Researcher: A glutamate on a strand of SsrA-binding protein, from the Parcubacteria group, meets two heavy-chain loops of our starting antibody Fv.

The target is: MKEYATNPKANFDYEILETVEAGLVLKGYEVKSIKTGKVSIKGSYVKIINGIPELIGATISPYQPSNMPETYDPQQTRKLLMSKKQINVLVGLSHSQGLTLIPLKLYENHHRVKLLVGVAKGKKKHDKRRSIKKKDLARARQRGITED

The starting design is: VH: QVQLTESGPGLVAPSQSLSITCTVSGFSLNFYQVHWVRQPPGKGLEWLVVIDLLDMKTYNSALKSRLSISKDNSKSQVFLKMNSLQTDDTAMYYCARGSTMQYWGQGTTLTVSS VL: DIELTQSPATLSVTPGDSVSLSCRASQSVDYYLHWYQQKSHESPRLLIKYATTLESGIPSRFSGSGSGTDFTLSINSVETEDFGMYFCQQYYLLRATFGGGTKLEIK

Structure prediction before any mutation:
């Protein structure tokens, strides 16, 4: 199994309650870019707009610019592949439970590019401050010196 | 309050099939994944299978050919089936809720013996 | 499949001691590693999720550290109620696996 991109800040910003796998609607040149490491899902999110689940804000940079359409937008929205039943479950989670859909990981499964989506809620400011302080102390100890 | 309760046959002969039910309350199977995990007497935990909130199913690769999982959201039940039982399938069988398995049932014992 | 190796297999301590339990993964699992406690005749209990996050209701003497392949569960000042089995579990992607466990017992 090959991993193409991660969202390392997701666990810092969100409490991840559940995870689900989704497919993506991608052009061949986008798949090539992803497989060569020209992809980032940092700062992206998933929304369901008019019943269509979309990955918004991910960057897929050209592998070779000459092989891309002239109008290609590296940050264009991409549709997720899932059934109507699956979409309805996620709509219920987004609206009735007040939860957010966060991209966690972009990877290959069964020779197809897949997205791991977290069903999450935002962390309170107090909880975020505790996480930051703990990480800062761990990094300082790992280096053997105190920073700032 | 979140509750999971396993129920099964207790004693089964070798080569037969297992059918165990996890009955849940305090949450909806539409919103949470459910895992099955077993523990042979005096041994560690072995993950078996998950069914997620989108009905995707993933199996322990070593046991895949013998396992199936299904659920009935209207009955709040998750079903585990295992075929071709052997004596080393003797274990406590648990169901657990969520990607982090934060809630567990009490377990049900399966003994495979002639 | 991702294998988890827990060490030591058994750890004998006196209440009040501070201890560290190791879990090593055969390949990177990023932060997708969870720690469970299991007391005799009980179901497992989630302690730490996502390597470092303390589960609600778990005493603060428990902490988790590490990422990637090397993870540690620490118990600061062990109490008598802490004796039992401890399991790490990875759920990096599609399939979960458990470590073999560490038995924490009274010396």
């Amino acid at each position: 199994m090959k991993e193409y991109a991660t969202n390392p800040k997701a666990n810092f910003d969100y409490e991840i309650l559940e995870t689900v796998e989704a497919g993506l609607v991608l052009k061949g040149y986008e798949v090539k870019s992803i497989k060569t490491g020209k992809v980032s899902i940092k700062g992206s999110y998933v929304k369901i707009i008019n019943g269509i689940p979309e990955l918004i804000g991910a960057t897929i940079s050209p592998y070779q610019p000459s092989n891309m359409p002239e109008t290609y937008d590296p940050q264009q929205t991409r549709k997720l592949l899932m059934s109507k039943k699956q979409i309805n479950v996620l709509v219920g989670l987004s609206h009735s439970q007040g939860l957010t859909l966060i991209p966690l990981k972009l990877y290959e499964n069964h020779h197809r590019v897949k997205l791991l989506v977290g069903v999450a809620k935002g962390k309170k400011k107090h909880d975020k401050r505790r996480s930051i302080k703990k990480k800062d102390l761990a990094r300082a100890r790992q280096r053997g010196i105190t920073e700032d | 309050q979140v509750q999971l309760t396993e129920s099964g046959p207790g004693l089964v002969a070798p080569s037969q099939s297992l059918s165990i039910t996890c009955t849940v309350s305090g949450f909806s199977l539409n919103f949470y994944q459910v895992h099955w995990v077993r523990q042979p007497p005096g041994k560690g935990l072995e993950w078996l299978v998950v069914i997620d909130l989108l009905d995707m199913k993933t199996y322990n690769s070593a046991l895949k050919s013998r396992l199936s999982i299904s659920k009935d959201n209207s009955k709040s039940q998750v079903f585990l089936k295992m075929n071709s039982l052997q004596t080393d399938d003797t274990a406590m069988y648990y169901c657990a809720r969520g990607s982090t398995m934060q809630y567990w049932g009490q377990g049900t014992t399966l003994t495979v013996s002639s | 499949d991702i294998e988890l190796t827990q060490s030591p297999a058994t750890l004998s301590v006196t209440p009040g001691d501070s201890v560290s339990l190791s879990c090593r993964a055969s390949q990177s699992v990023d932060y997708y590693l969870h720690w469970y406690q299991q007391k005799s005749h009980e179901s497992p209990r989630l302690l730490i999720k996502y390597a470092t996050t303390l589960e609600s209701g778990i005493p603060s003497r428990f902490s988790g550290s590490g990422s990637g392949t090397d993870f540690t569960l620490s118990i600061n000042s062990v109490e008598t109620e802490d004796f039992g089995m401890y399991f790490c579990q990875q759920y990096y992607l599609l399939r979960a696996t458990f470590g073999g466990g560490t038995k924490l017992e009274i010396k």

Modeller: That is target E18. All structures and outcomes here are computed, with no measurement behind them. Numbering is sequential along each chain. Binder residues are marked heavy-chain or light-chain, and the rest are the target's.

Researcher: The first round is heavy-chain L53→V + light-chain Y31→R. The leucine rests on V20, V89 and L93, the tyrosine on N11. What happens to binding?

Modeller: Decline, predicted to be large. No reliable pose emerges, so contacts cannot explain it. Valine may fall short of that hydrophobic patch, but either substitution could be responsible.

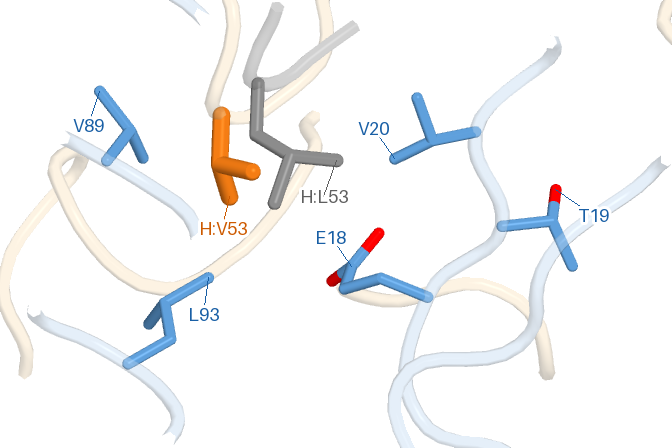
Heavy-chain L53→V, old side chain gray and new orange, with target E18, T19, V20, V89 and L93 in blue. The close-ups each come from a single predicted structure, whose polar contacts are dashed; only those that persist from model to model count as bonds in the text.

Researcher: Rate heavy-chain Y32→D + heavy-chain L54→V + light-chain L94→F. The tyrosine lies against E18. Heavy-chain L54 contacts V20, Q86, V89 and L90, its backbone hydrogen-bonding to Q86, while light-chain L94 grazes E21, Y107 and N109.

Modeller: Very harmful, most likely, with no dependable pose predicted. Aspartate might repel E18 and valine might lack reach, but the three effects cannot be separated.

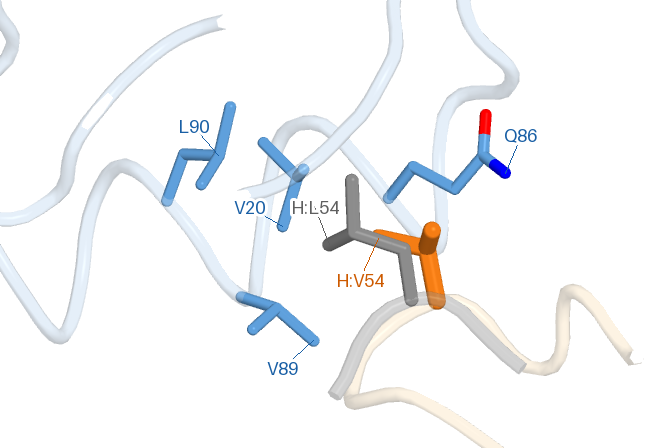
Heavy-chain L54→V, laid onto the earlier design's pose, with target V20, Q86, V89 and L90.

Researcher: Heavy-chain L54→F alone replaces that same leucine among V20, Q86, V89 and L90. True or false: it binds less well than the baseline.

Modeller: True, far less well in the prediction, which finds no convincing pose. The rigid ring is probably a poor fit despite being hydrophobic.

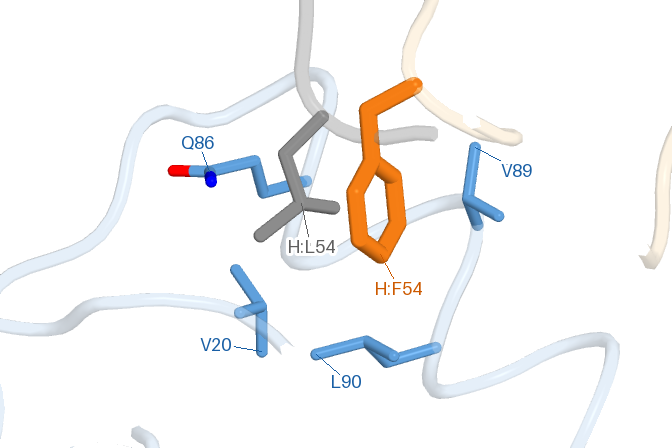
Heavy-chain L54→F with target V20, Q86, V89 and L90.

Researcher: If we make heavy-chain Y32→R, replacing the tyrosine against E18, do we lose affinity?

Modeller: No, a large gain is predicted, and this becomes the baseline. Arginine also rests on E18, without a salt bridge. Heavy-chain L53 now reaches E18, while heavy-chain S99 loses its hydrogen bonds to it. The contacts leave the gain unexplained; removing the ring may matter more than adding charge.

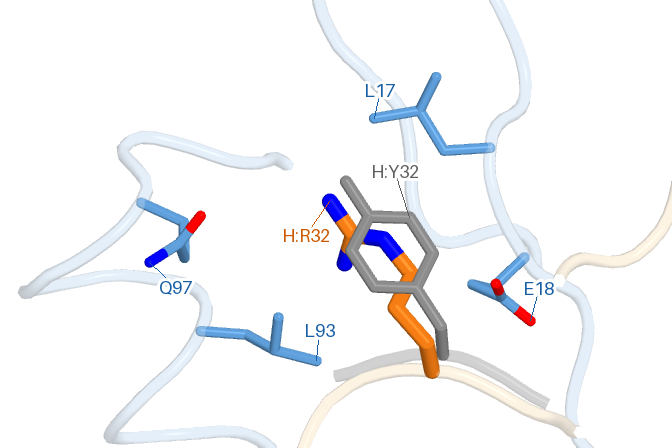
Heavy-chain Y32→R with target L17, E18, L93 and Q97.

Researcher: Light-chain D30→Y replaces an aspartate that only brushes T6 and K105. A verdict on the effect?

Modeller: Decline, as modelled. Tyrosine settles against T6 and light-chain Y31 hydrogen-bonds to the N11 backbone, but heavy-chain L53 leaves E18. Losing a negative charge near K105 may outweigh the new contacts.

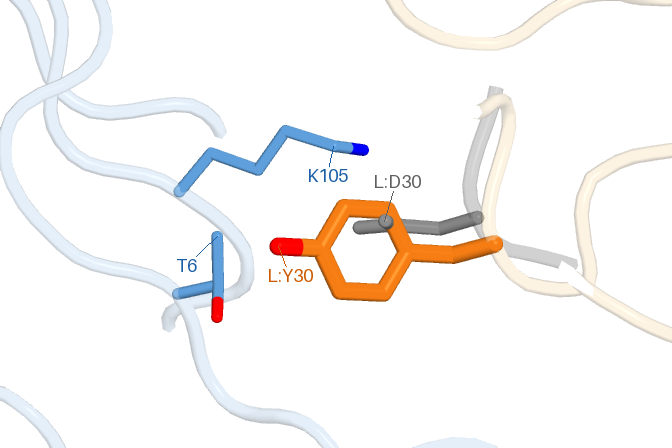
Light-chain D30→Y with target T6 and K105.

Researcher: How would you rate heavy-chain L54→G, at the leucine touching V20, Q86, V89 and L90?

Modeller: Very harmful, by prediction. Glycine hardly reaches Q86, and the pose shifts. Heavy-chain S99 regains its E18 hydrogen bonds, but heavy-chain Q33 loses its own, heavy-chain F31 leaves G92, and heavy-chain L53 leaves V20. The leucine probably anchors the loop by filling the space between target strand and helix.

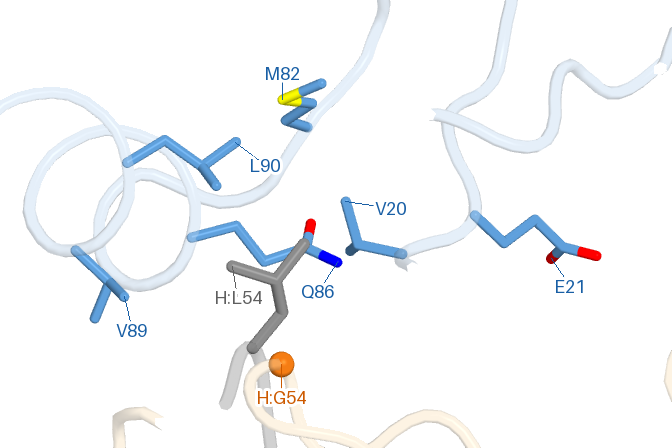
Heavy-chain L54→G with target V20, E21, M82, Q86, V89 and L90.

Researcher: Heavy-chain L53→R changes the neighbouring leucine, which contacts E18, V20, V89 and L93. True or false: binding weakens.

Modeller: True, predicted binding is far weaker, with no trustworthy pose. Burying a charge among hydrophobic side chains probably costs more than attraction to E18 repays.

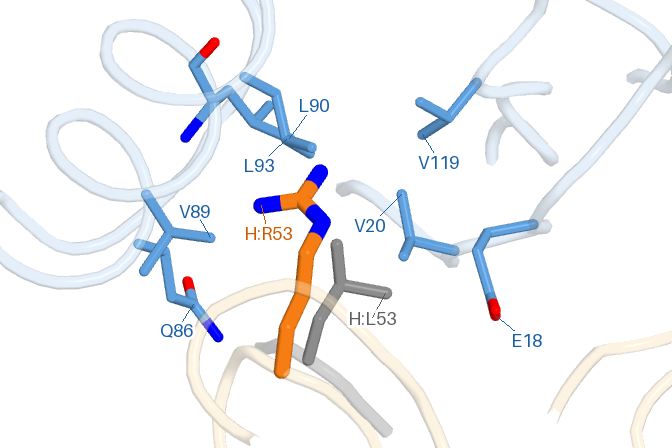
Heavy-chain L53→R, laid onto the earlier design's pose, with target E18, V20, V89 and L93.

Researcher: In heavy-chain G98→S + S99→A, the original glycine skims E18, while the original serine contacts E18 and hydrogen-bonds to the T19 backbone. Do we lose affinity?

Modeller: No, predicted affinity rises, and both join the baseline. The new serine hydrogen-bonds to E18. Alanine lies against E18 and makes a backbone-to-backbone hydrogen bond with L17. Heavy-chain R32 gains a salt bridge to E18 and heavy-chain F31 reaches Q97, though heavy-chain Q33 loses an E18 hydrogen bond and heavy-chain L54 leaves L90. The loop may sit better along the strand, but neither substitution can take sole credit.

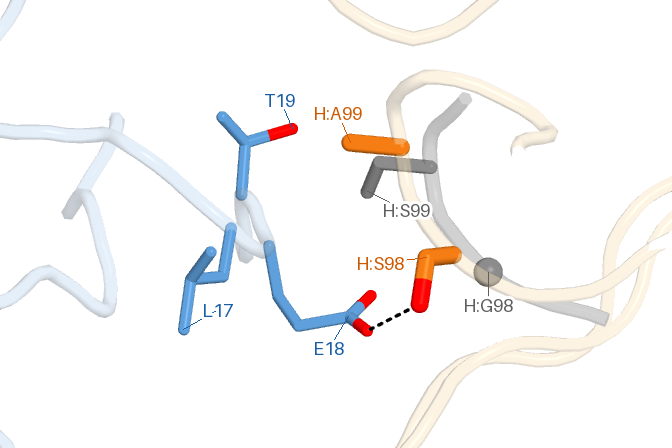
Heavy-chain G98→S + S99→A with target L17, E18 and T19.

Researcher: Give me a verdict on heavy-chain F31→L + L54→M. The phenylalanine covers V89, G92, L93 and Q97; the leucine touches V20, Q86 and V89.

Modeller: Decline, the prediction says. The new leucine keeps only L93. Methionine retains V20 and Q86, including the backbone hydrogen bond, and trades V89 for M82 and L90. Heavy-chain Q33 recovers its E18 bond. Reduced coverage of the helix or methionine's flexibility could be the cost.

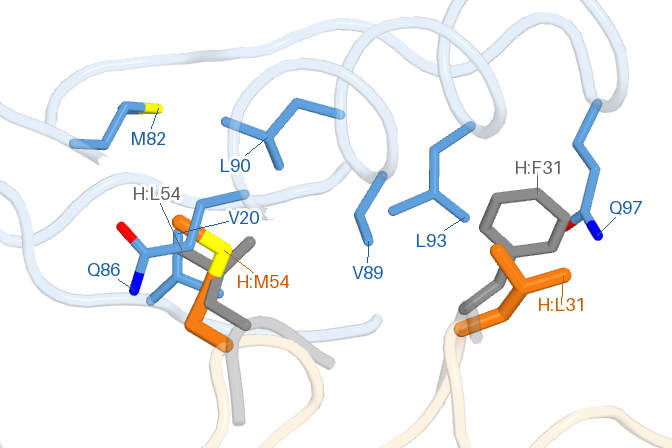
Heavy-chain F31→L + L54→M with target V20, M82, Q86, V89, L90, L93 and Q97.

Researcher: Rate heavy-chain S28→L, where the serine has no lasting target contact.

Modeller: Neutral, most likely, so the baseline stays. In the model, leucine finds no stable partner either, although heavy-chain L54 regains L90. The position seems too distant to matter.

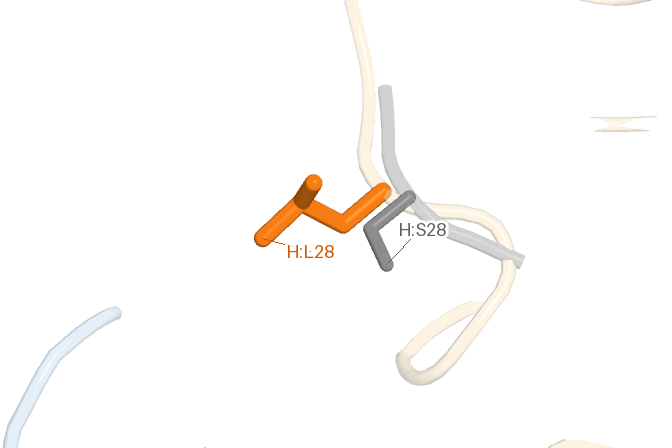
Heavy-chain S28→L, with no target residue close enough to draw.

Researcher: Heavy-chain N30→M + F31→Y replaces an asparagine grazing V89 and the ring over V89, G92, L93 and Q97. True or false: binding weakens.

Modeller: False; it is predicted to bind about as well, and the baseline stays. Methionine still only grazes V89, and tyrosine keeps the ring's contacts, suggesting that either aromatic suits this helix face. Elsewhere, light-chain Y31 leaves P8 and light-chain Y32 loses a hydrogen bond to K105.

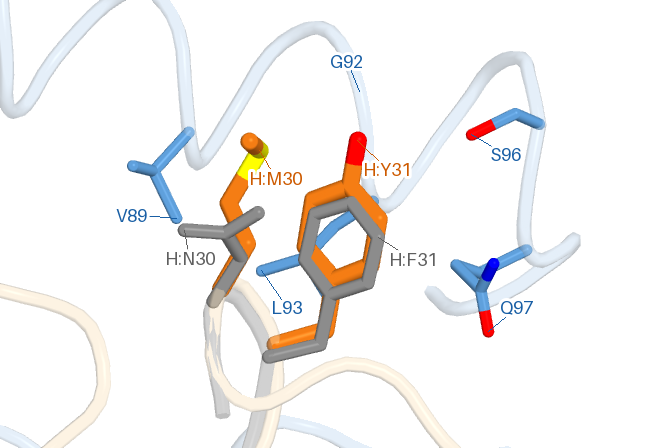
Heavy-chain N30→M + F31→Y with target V89, G92, L93, S96 and Q97.

Researcher: This round is heavy-chain Q33→S + light-chain Y31→F + light-chain Y91→F. The glutamine touches E18 and hydrogen-bonds to it through its own backbone. Light-chain Y31 rests on P8 and N11, and light-chain Y91 brushes T19. Do we lose affinity?

Modeller: No, we are predicted to gain it, and all three enter the baseline. Serine keeps the backbone bond and adds a side-chain hydrogen bond to E18. Light-chain F31 contacts N11 and I16, while light-chain F91 still just brushes T19. Heavy-chain L54 regains L90, light-chain Y32 reaches L116, and the light-chain Y50 backbone bonds to N11. The heavy-chain R32 salt bridge and the light-chain Y32 bond to K105 are lost. A short hydroxyl may suit E18, and a less polar ring I16, but their shares are unknown.

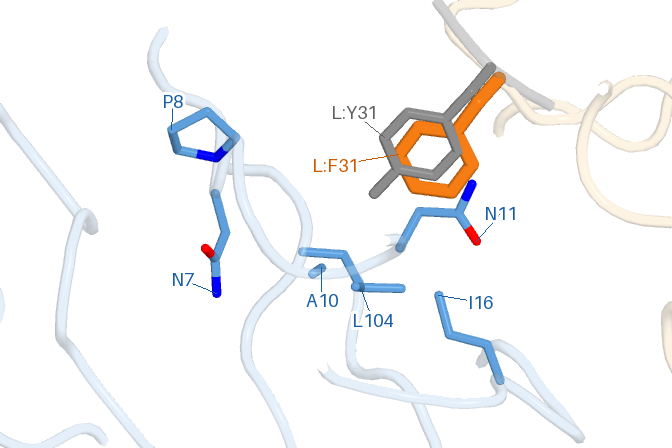
Light-chain Y31→F with target N7, P8, A10, N11, I16 and L104.

Researcher: Heavy-chain S98→D replaces a serine hydrogen-bonded to E18. The binding consequence?

Modeller: None to speak of is predicted, and the baseline stays. Aspartate puts a like charge beside E18 in place of the bond, and light-chain Y32 leaves L104. The contacts do not explain this tolerance.

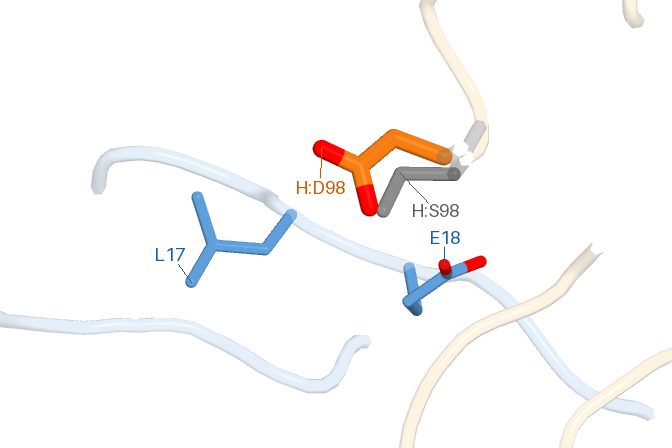
Heavy-chain S98→D with target L17 and E18.

Researcher: Rate heavy-chain L54→F + light-chain F91→W. The leucine contacts V20, Q86, V89 and L90, with its backbone bond to Q86; light-chain F91 scarcely meets T19.

Modeller: Very harmful, as computed. Tryptophan rests on T19, and heavy-chain D55 presses against K85. The new phenylalanine keeps leucine's neighbours but loses the hydrogen bond, while heavy-chain F31 leaves V89 and G92, and heavy-chain L53 leaves V20. Its ring may wedge the surfaces apart, consistent with its earlier result alone, though tryptophan could contribute.

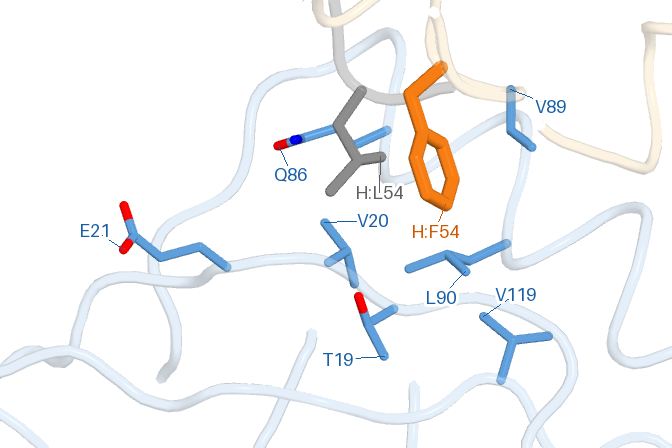
Heavy-chain L54→F with target T19, V20, E21, Q86, V89, L90 and V119.

Researcher: Heavy-chain R32→S replaces the arginine lying against E18. True or false: it binds less well than the baseline.

Modeller: False; predicted binding is about equal, and arginine stays. Serine makes only glancing contact with E18, heavy-chain S98 loses its E18 bond, and light-chain Y32 leaves L104. Positive charge seems dispensable here, so the earlier gain may have come from removing tyrosine, although the surrounding residues now differ.

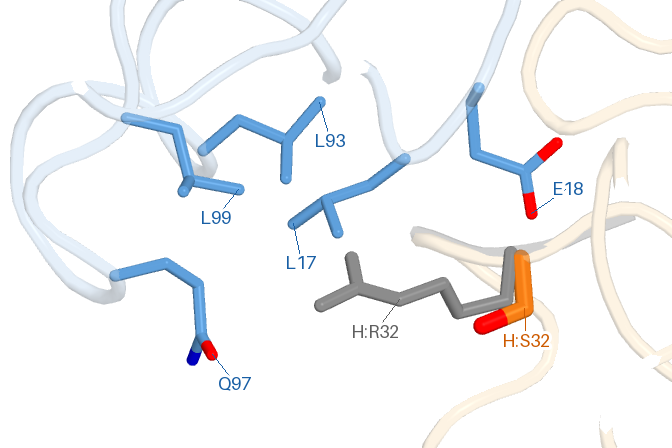
Heavy-chain R32→S with target L17, E18, L93, Q97 and L99.

Researcher: Which design comes out best overall?

Modeller: The one carrying heavy-chain Y32→R + Q33→S + G98→S + S99→A and light-chain Y31→F + Y91→F. It is predicted to bind far better than the start, with a confidently modelled interface.

Its sequence is: VH: QVQLTESGPGLVAPSQSLSITCTVSGFSLNFRSVHWVRQPPGKGLEWLVVIDLLDMKTYNSALKSRLSISKDNSKSQVFLKMNSLQTDDTAMYYCARSATMQYWGQGTTLTVSS VL: DIELTQSPATLSVTPGDSVSLSCRASQSVDFYLHWYQQKSHESPRLLIKYATTLESGIPSRFSGSGSGTDFTLSINSVETEDFGMYFCQQFYLLRATFGGGTKLEIK

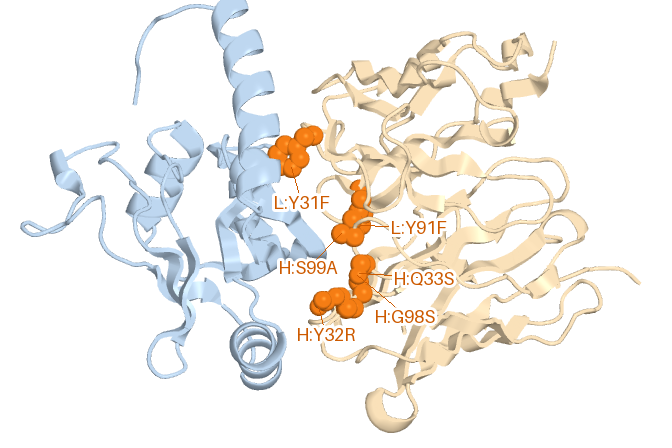
The final complex, target pale blue and binder pale orange, with side chains that differ from the start as orange spheres.

Researcher: What does this target want from a binder?

Modeller: The predictions favor leucines at heavy-chain 53 and 54 against the hydrophobic patch of V20, V89, L90 and L93, and an aromatic ring at heavy-chain 31 across the helix. Around E18 they favor small residues that hydrogen-bond through side chain or backbone, such as heavy-chain S33 and A99, though both arrive with other substitutions. Heavy-chain 32 accepts arginine or serine, and heavy-chain 98 serine or aspartate.

The favored design also sets light-chain F31 and Y50 against I16, hydrogen-bonds light-chain Y92 to E3 and K105, and spreads light-chain L93 and L94 over Y107, V20 and L116. Salt bridges join heavy-chain D55 to K85, light-chain D30 to K105, and light-chain K49 to E15. Most of these supporting positions are never varied.

The predictions argue against arginine at heavy-chain 53, glycine or phenylalanine at heavy-chain 54, and tyrosine at heavy-chain 32 or light-chain 30. On the hydrophobic patch, a side chain apparently needs the right size and shape as well as the right chemistry.